The starting design was an 86-residue minibinder that lay against an acyltransferase from Bacteroidota, mainly through its first and third helices.

Target sequence: MSDWIQSKFRPKLLRLAGVKIGKSHIGQGVIFDSLYPEDIEIGNKTAITFRCVIITHFMEPLPNGERDYVRGKVKIGDYVFIGAHTLITKPVTIGDYSIVAAGSVVTKDIPPCEVWGGVPAKFIKKRELDMSCINN

Starting design: SLDYDEINRLIDKAHERLKVKGPDAVPSLAAWLEEAIKVLKELLKELEERKAKVTDPEEIAMASSVISQTKDVLRMRRDRLAYVRQ

This is the structural model for those sequences.
């Protein structure tokens, strides 16, 4: 219960770290990239629920045996719901109105208005939304 | 008291201080990160001092949570500074 009260300050504090975040809910225990938090963008009226992990820098081994650190943006749109314990460790865009089931591992872009889940997360179904309600 | 509005005021003060110190006001990314760390340390100190004067258990719990979250942000900036310097 106190999670929701305490989460009201979290977006404001994360903006001090460089996270680009609108009016959205950040649950307790959500972990953001400690090196490049400015590569995280979260829209409005989105919920990132408790103990999700968002990392925006990755090591990518190259075919010639060399290693490259890849920075990439994690962009989460508006009206998105990210279920608890979701892990995002690749640069992805999660489109508006999408739902990610709890416990998922997101490795690919998620189009708007879709429900995804699993390890790795896969398409489950398309959301049917009444656009007239959205405009009000 | 140390209610929601007062905690927001303290956080807003930190935002204003850091906004004035943008990259054009400092000679390097490292200097910018040092300033951000300073601002976060001052916010943290003020939150801890104010918490120590409060007896309402709900206000203590809220302040403790904000202190913990501020420490996490401070760690993020310290990690980045260490990375920039290597």
């Amino acid at each position: 219960m106190s999670d929701w009260i305490q989460s009201k300050f979290r977006p404001k504090l994360l903006r001090l770290a460089g996270v680009k975040i609108g009016k959205s809910h950040i649950g307790q225990g959500v972990i953001f990239d400690s090196l490049y938090p400015e590569d995280i963008e979260i829209g409005n009226k989105t919920a990132i629920t408790f103990r999700c992990v968002i990392i925006t820098h990755f090591m990518e081994p190259l075919p010639n045996g060399e290693r490259d650190y890849v920075r990439g943006k994690v962009k989460i749109g508006d009206y998105v719901f990210i279920g608890a314990h979701t892990l995002i460790t690749k640069p992805v865009t999660i489109g508006d109105y999408s739902i990610v089931a709890a416990g998922s591992v997101v490795t690919k872009d998620i189009p708007p208005c879709e429900v995804w889940g699993g390890v790795p997360a896969k398409f489950i179904k398309k959301r049917e939304l009444d656009m007239s309600c959205i405009n009000n | 008291s140390l209610d929601y509005d007062e905690i927001n005021r303290l956080i807003d003060k930190a935002h204003e201080r850091l906004k004035v110190k943008g990259p054009d006001a400092v000679p390097s990314l490292a200097a910018w990160l040092e300033e951000a760390i300073k601002v976060l340390k001052e916010l943290l100190k003020e939150l801890e001092e104010r918490k120590a004067k409060v007896t309402d258990p709900e206000e203590i719990a809220m302040a403790s949570s904000v202190i913990s979250q501020t420490k996490d942000v401070l760690r993020m900036r310290r990690d980045r500074l260490a990375y920039v310097r290597q």

Binder helix 1 ran along the target's N-terminal helix, touching F9, K12, L13 and L16. Helix 3 followed the same stretch, then continued past the target's A17 to S34 through E38, while helix 2 contributed L40 against the target's L16. Every structure here was computed, and every statement about binding comes from a prediction rather than a measurement. Each trial was compared with the parent sequence, meaning the best design up to that point.

The first trial changed Q to D at position 69, in helix 3, where the glutamine had rested on the target's R10 and L13. In this variant, the predicted interaction with the target was strengthened. D69 gave up L13 but formed a salt bridge with R10, and the binder's V73 picked up the target's L14. Pairing a negative charge with the arginine probably explained the gain, and this became the parent sequence.

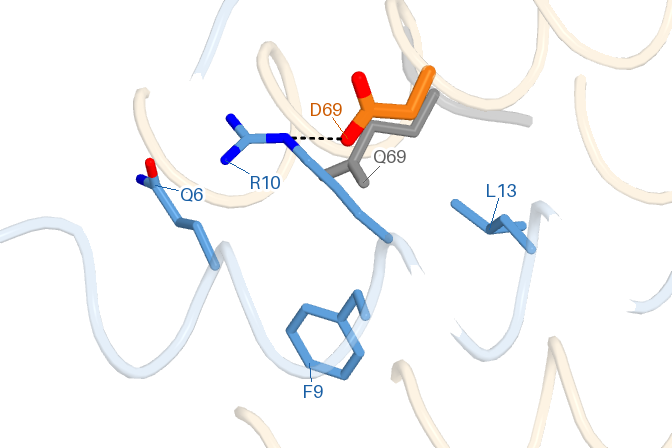
Q to D at position 69 near the target's Q6, F9, R10 and L13, with the old side chain gray, the new one orange and target residues blue. In every panel, a dashed line is a polar contact in that particular model; the text goes by what most predictions agree on, which may be fewer bonds.

Trial 2 changed M to L at position 76, where methionine lay against the target's A17, S34 and P37. Bearing this substitution, the binder was predicted to bind less strongly. L76 kept A17 and reached F32 but lost S34 and P37, and the binder's D79 lost a hydrogen bond to S34. A branched side chain may have fitted here less easily than flexible methionine.

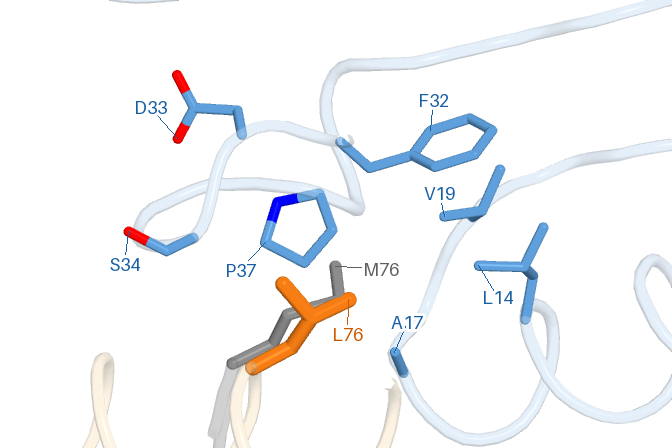
M to L at position 76, with the target's A17, F32, S34 and P37.

Trial 3 combined L to V at position 18 with D to E at position 69. L18 had only grazed the target's L16, while D69 held the bridge to R10. With both introduced, the modelled complex was much weaker. V18 still grazed L16 and E69 still paired with R10, but the binder's H15 lost its hydrogen bond to the target's K12 backbone. The longer acid might have shifted the helices, though either mutation could have been responsible.

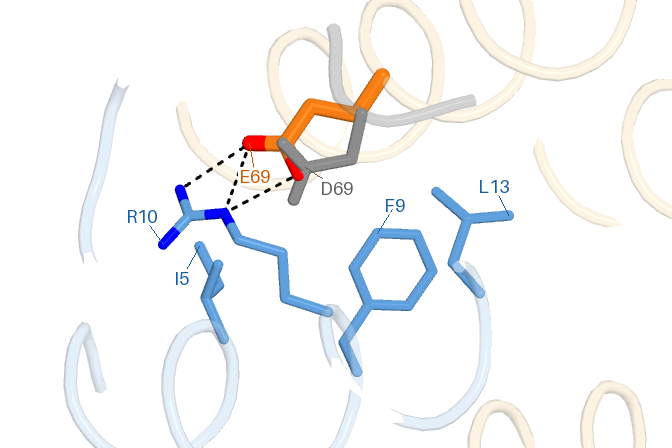
D to E at position 69, beside the target's F9, R10 and L13.

Trial 4 changed V to A at position 73, a helix 3 site surrounded by the target's L13, L14, L16 and A17. The prediction made this a wash, so the parent sequence stayed. A73 touched only A17, but the binder's D69 gained L13 and its R77 hydrogen-bonded to the L16 backbone. Those adjustments may have offset the lost packing.

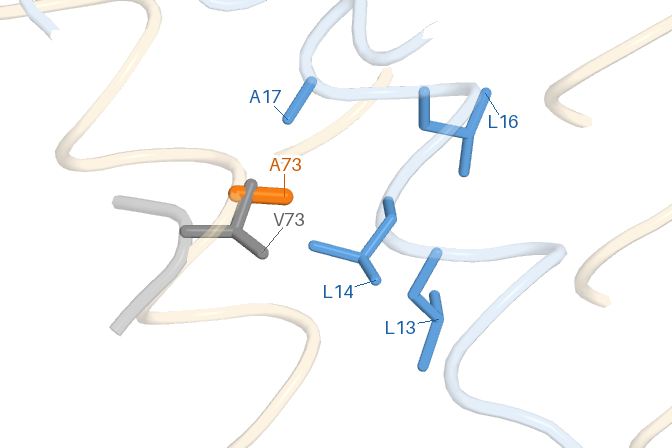
V to A at position 73, among the target's L13, L14, L16 and A17.

Trial 5 changed V to Q at position 73, in that same nonpolar patch. Carrying glutamine, the binder was predicted to bind far worse than the parent sequence, and the model could not place it on the target with confidence. Since alanine had been tolerated, the likely trouble was forcing a longer, polar side chain among leucines that offered its amide little to bond with.

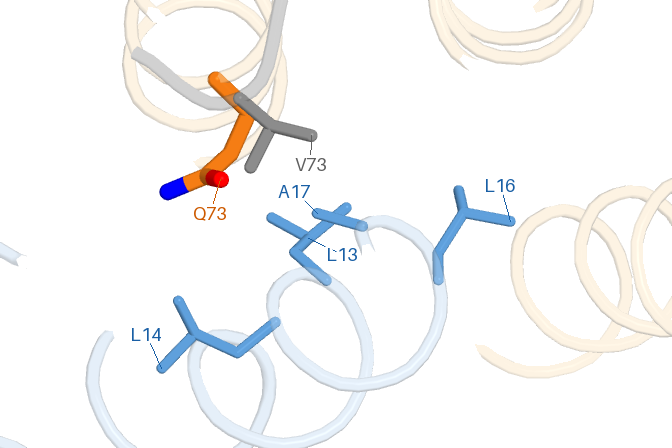
V to Q at position 73, with the target's L13, L14, L16 and A17.

Trial 6 paired S to A at position 65 with R to H at position 77. S65 had touched the target's Q6, and R77 had lain against A17 and hydrogen-bonded to its backbone. Together they yielded a much looser binder in the prediction. A65 kept Q6, while H77 stayed on A17 but bonded to the L16 backbone instead. The binder's R80 also lost the target's Y36. These modest shifts did not readily explain so large a drop.

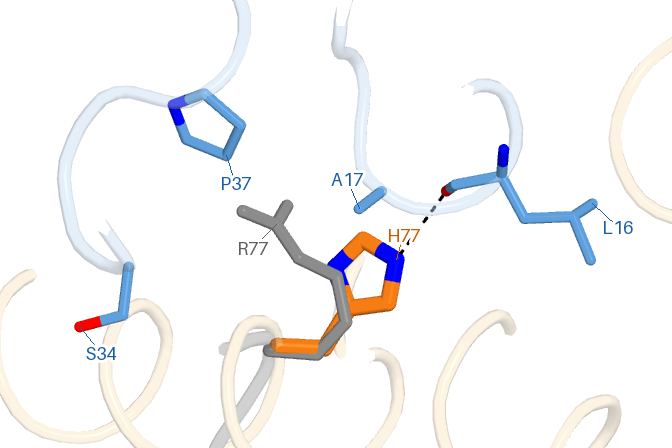
R to H at position 77, near the target's L16, A17 and P37.

Trial 7 made two helix 3 mutations, T to I at position 70 and Y to R at position 83. T70 had hardly reached the target's L13, and Y83 had rested on the target's L35 and Y69. The computed interaction was greatly weakened. I70 now packed against L13, and R83 kept both of the tyrosine's partners. Arginine may have been a poor substitute for an aromatic ring there, but its effect could not be separated from the isoleucine's.

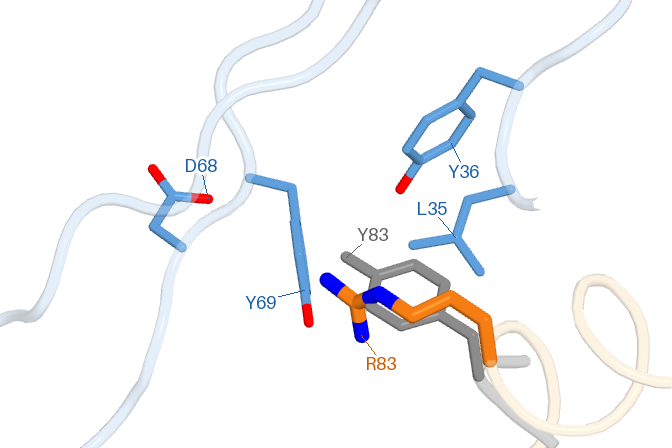
Y to R at position 83, with the target's L35, Y36, D68 and Y69.

Trial 8 changed M to S at position 76, removing the side chain that spanned the target's A17, S34 and P37. With serine, the binder was expected to bind with about unchanged strength, and the parent sequence was kept. S76 hydrogen-bonded to the S34 backbone, and the binder's R77 took over P37. A small polar residue could apparently trade packing for a hydrogen bond.

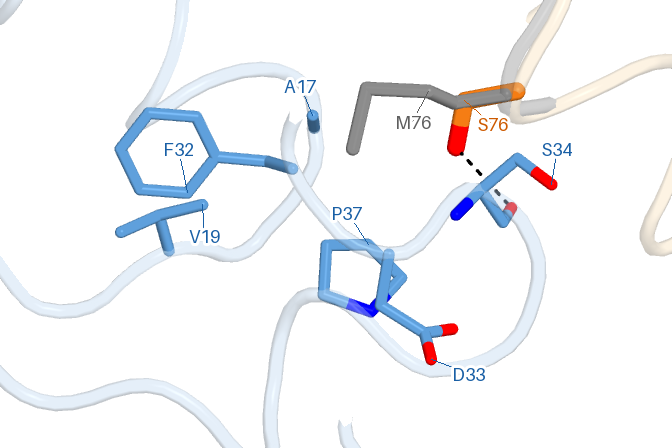
M to S at position 76, alongside the target's A17, S34 and P37.

Trial 9 combined I to L at position 11 with M to I at position 76. I11, in helix 1, sat against the target's F9, K12 and L13, and M76 against A17, S34 and P37. When both were introduced, the predicted complex was much weaker. Each new residue kept all its predecessor's partners, so contacts explained little. Trouble with branching at position 76 would fit the earlier leucine result, but position 11 could also have mattered.

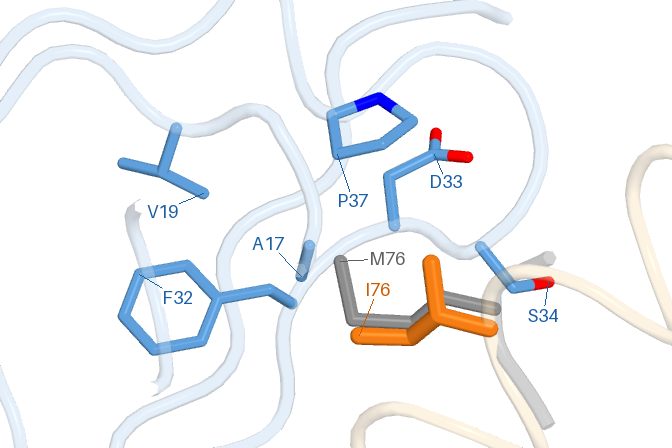
M to I at position 76, facing the target's A17, S34 and P37.

Trial 10 paired M to L at position 62 with T to I at position 70. M62 had leaned on the target's F9, and T70 had just brushed L13. The pair was a predicted setback. L62 kept F9 and added the target's M1, while I70 again packed against L13. Extra nonpolar contact was evidently not enough, and I70 had now appeared in two losing pairs without being tested alone.

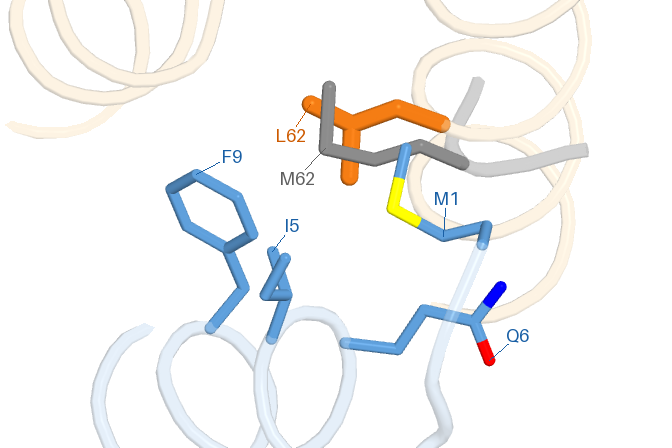
M to L at position 62, near the target's M1, I5, Q6 and F9.

Trial 11 changed I to M at position 11 and D to E at position 69. The old residues had touched the target's F9, K12 and L13, and its R10, respectively. Carrying both, the binder was modelled as binding far worse than the parent sequence. M11 kept its partners, and E69 held the salt bridge and reached F9, but the binder's Y4 and M62 both lost F9. Glutamate may have crowded that ring, although methionine could equally have disturbed it.

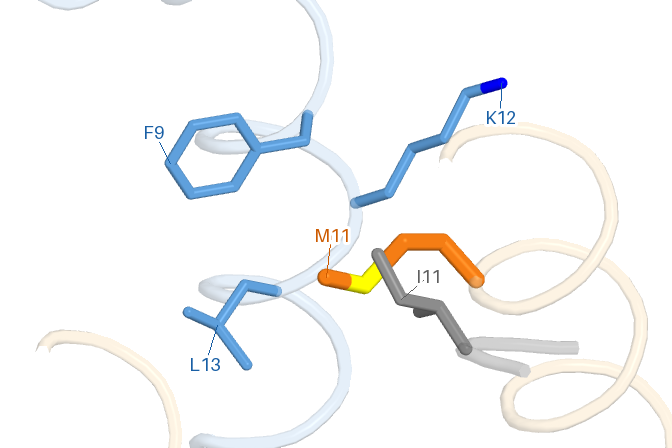
I to M at position 11, against the target's F9, K12 and L13.

Trial 12 combined N to L at position 8 with M to P at position 62. N8, in helix 1, had hydrogen-bonded to the target's K12, and M62 had rested on F9. Applied together, they yielded a tighter predicted binder, which became the parent sequence. L8 packed against the target's W4, F9 and K12, while P62 moved off F9 to touch M1. The binder's Y4 also gained W4, and its S65 gained I5. Leucine plausibly suited the aromatic surface, and proline is often tolerated near the start of a helix, but neither could be credited alone.

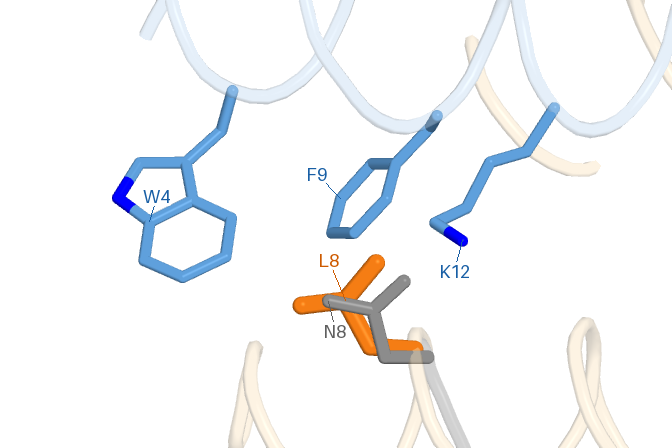
N to L at position 8, with the target's W4, F9 and K12.

Trial 13 changed R to Q at position 80, late in helix 3. The arginine had lain along the target's L35 and Y36, hydrogen-bonded to the L35 backbone and formed a salt bridge with E38. In the glutamine variant, the predicted interaction was weakened. Q80 kept the backbone bond and touched P37, but lost the bridge and the packing on L35 and Y36. Arginine's charge and reach probably both counted.

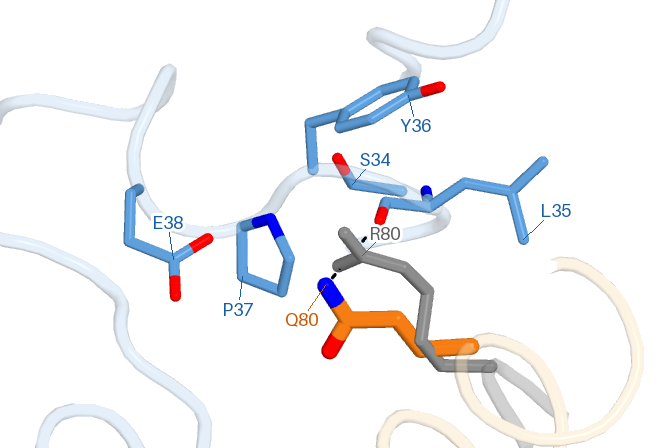
R to Q at position 80, beside the target's S34 through E38.

Trial 14 changed Y to F at position 4, where the ring met the target's W4 and F9. Bearing phenylalanine, the binder was predicted to bind about as strongly as before, and the parent sequence was retained. F4 kept both partners and added the target's M1, suggesting that the hydroxyl had contributed little.

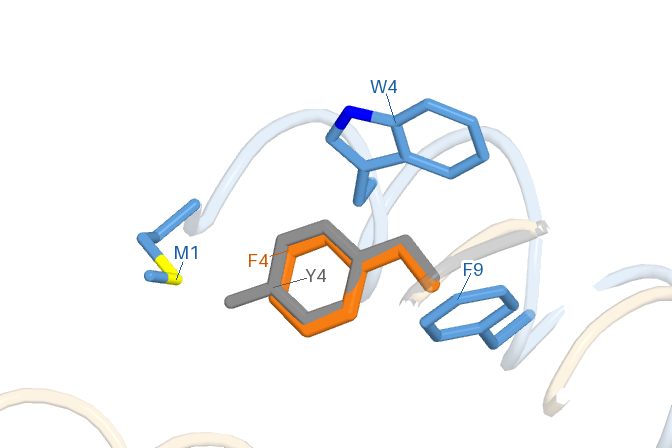
Y to F at position 4, near the target's M1, W4 and F9.

Trial 15 changed M to Q at position 76 and R to V at position 77. Both had touched the target's A17, with M76 also reaching S34 and P37 and R77 bonding to the A17 backbone. With these introduced, the computed complex was much weaker, and no reliable binding arrangement emerged. Valine cannot make a side-chain hydrogen bond and favors helices less than arginine, which may have compounded any cost of the glutamine.

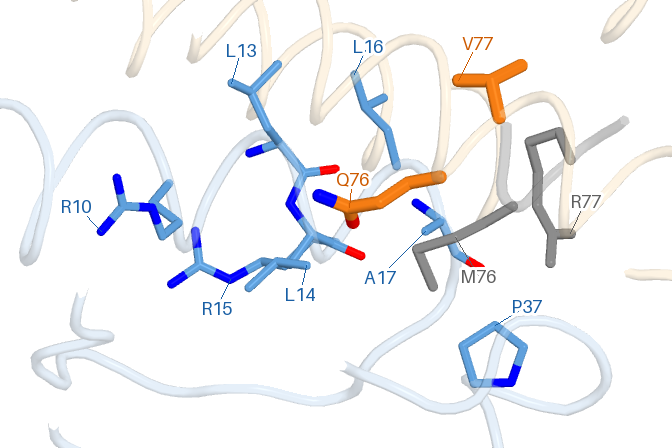
M to Q at position 76 and R to V at position 77, laid onto the earlier design's pose near the target's L16, A17 and P37.

Trial 16 changed A to S at position 14, a helix 1 residue touching the target's L16. This was likely a wash, going by the prediction, and was not carried forward. S14 kept the same contact, so there seemed to be room for a hydroxyl but no reward for it.

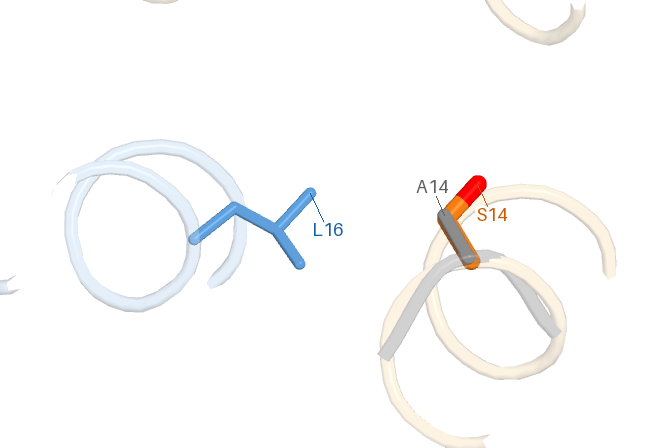
A to S at position 14, next to the target's L16.

Trial 17 changed R to W at position 80, replacing the residue that engaged the target's L35, Y36 and E38. Carrying tryptophan, the binder was expected to bind far worse than the parent sequence. W80 touched L35 and H57 and hydrogen-bonded to D33, but lost Y36, the L35 backbone bond and the E38 bridge. Several helix 1 contacts with the target's F9 and L13 went too. The bulky ring probably shifted the binder, on top of removing the charge as glutamine had.

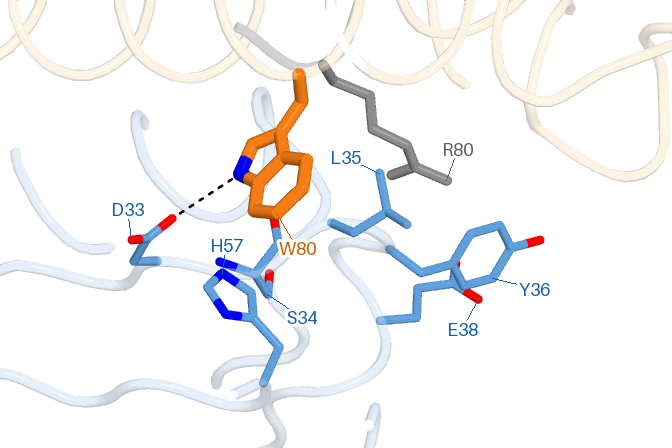
R to W at position 80, with the target's D33, L35, Y36, E38 and H57.

Trial 18 paired M to Q at position 76 with Y to F at position 83. M76 had covered the target's A17, S34 and P37, and Y83 the target's L35 and Y69. The combination yielded a looser binder in the model. Q76 retained only S34 and F83 only L35, so thinner packing at either site could have been the cause. The smaller drop than in trial 15 hinted that valine at position 77 had contributed there.

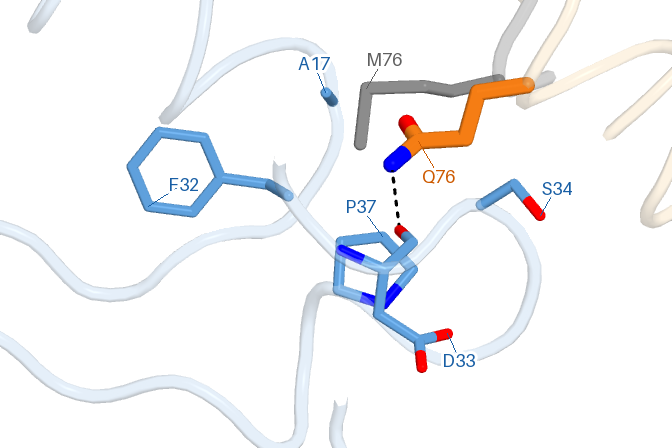
M to Q at position 76, near the target's A17, S34 and P37.

Trial 19 changed D to A at position 12 and D to G at position 69. These aspartates had formed salt bridges with the target's K12 and R10, respectively. In the double variant, the predicted interaction was greatly weakened. A12 made no lasting target contact, and G69 merely skimmed the target's L13. Losing both bridges was the likely cause, perhaps worsened by placing flexible glycine within a helix.

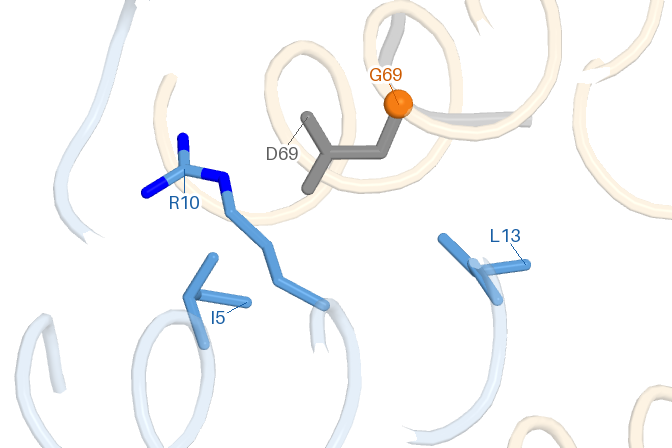
D to G at position 69, with the target's I5, R10 and L13.

The best design overall came from trial 12 and carried Q to D at position 69, N to L at position 8 and M to P at position 62. It was predicted to bind far better than the starting design, with a confidently modelled interface.

Final design: SLDYDEILRLIDKAHERLKVKGPDAVPSLAAWLEEAIKVLKELLKELEERKAKVTDPEEIAPASSVISDTKDVLRMRRDRLAYVRQ

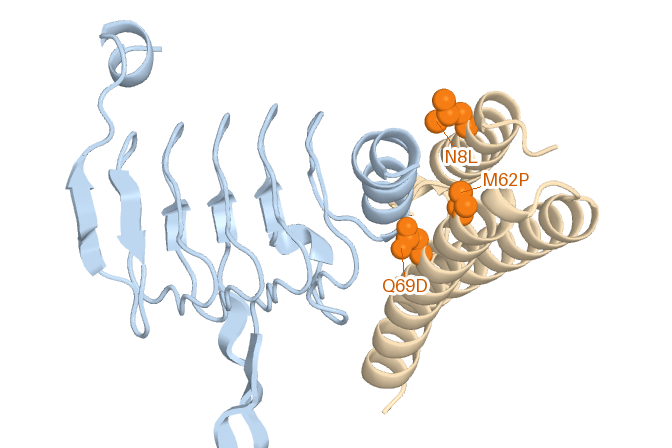
The whole final complex, with the target pale blue, the binder pale orange and side chains that differ from the start as orange spheres.

For this target, the predictions favored nonpolar packing along its N-terminal helix, supported by well-placed charges. The binder's Y4, I7, L8, I11 and V66 covered the patch formed by the target's W4, F9 and L13, with phenylalanine equally acceptable at position 4. L8 and P62 helped as a pair. Binder position 73 suited small valine or alanine, and position 14 took alanine or serine.

The favored charges were the binder's D69 opposite the target's R10 and its R80 opposite E38, each supported by single mutations. The binder's D12 also paired with K12, though it was only removed alongside D69. Toward the end of helix 3, the predictions favored methionine or serine at position 76, with R77 and Y83 left in place.

The clearest things to avoid were glutamine at binder position 73, leucine at 76, and glutamine or tryptophan at 80. Glutamate at 69, isoleucine at 70, isoleucine or glutamine at 76, and replacements for I11, R77 or Y83 appeared only in losing pairs, so they remained suspects. Several of those variants kept or added contacts and still fared worse, which suggested that side-chain shape mattered as much as which target residues were touched.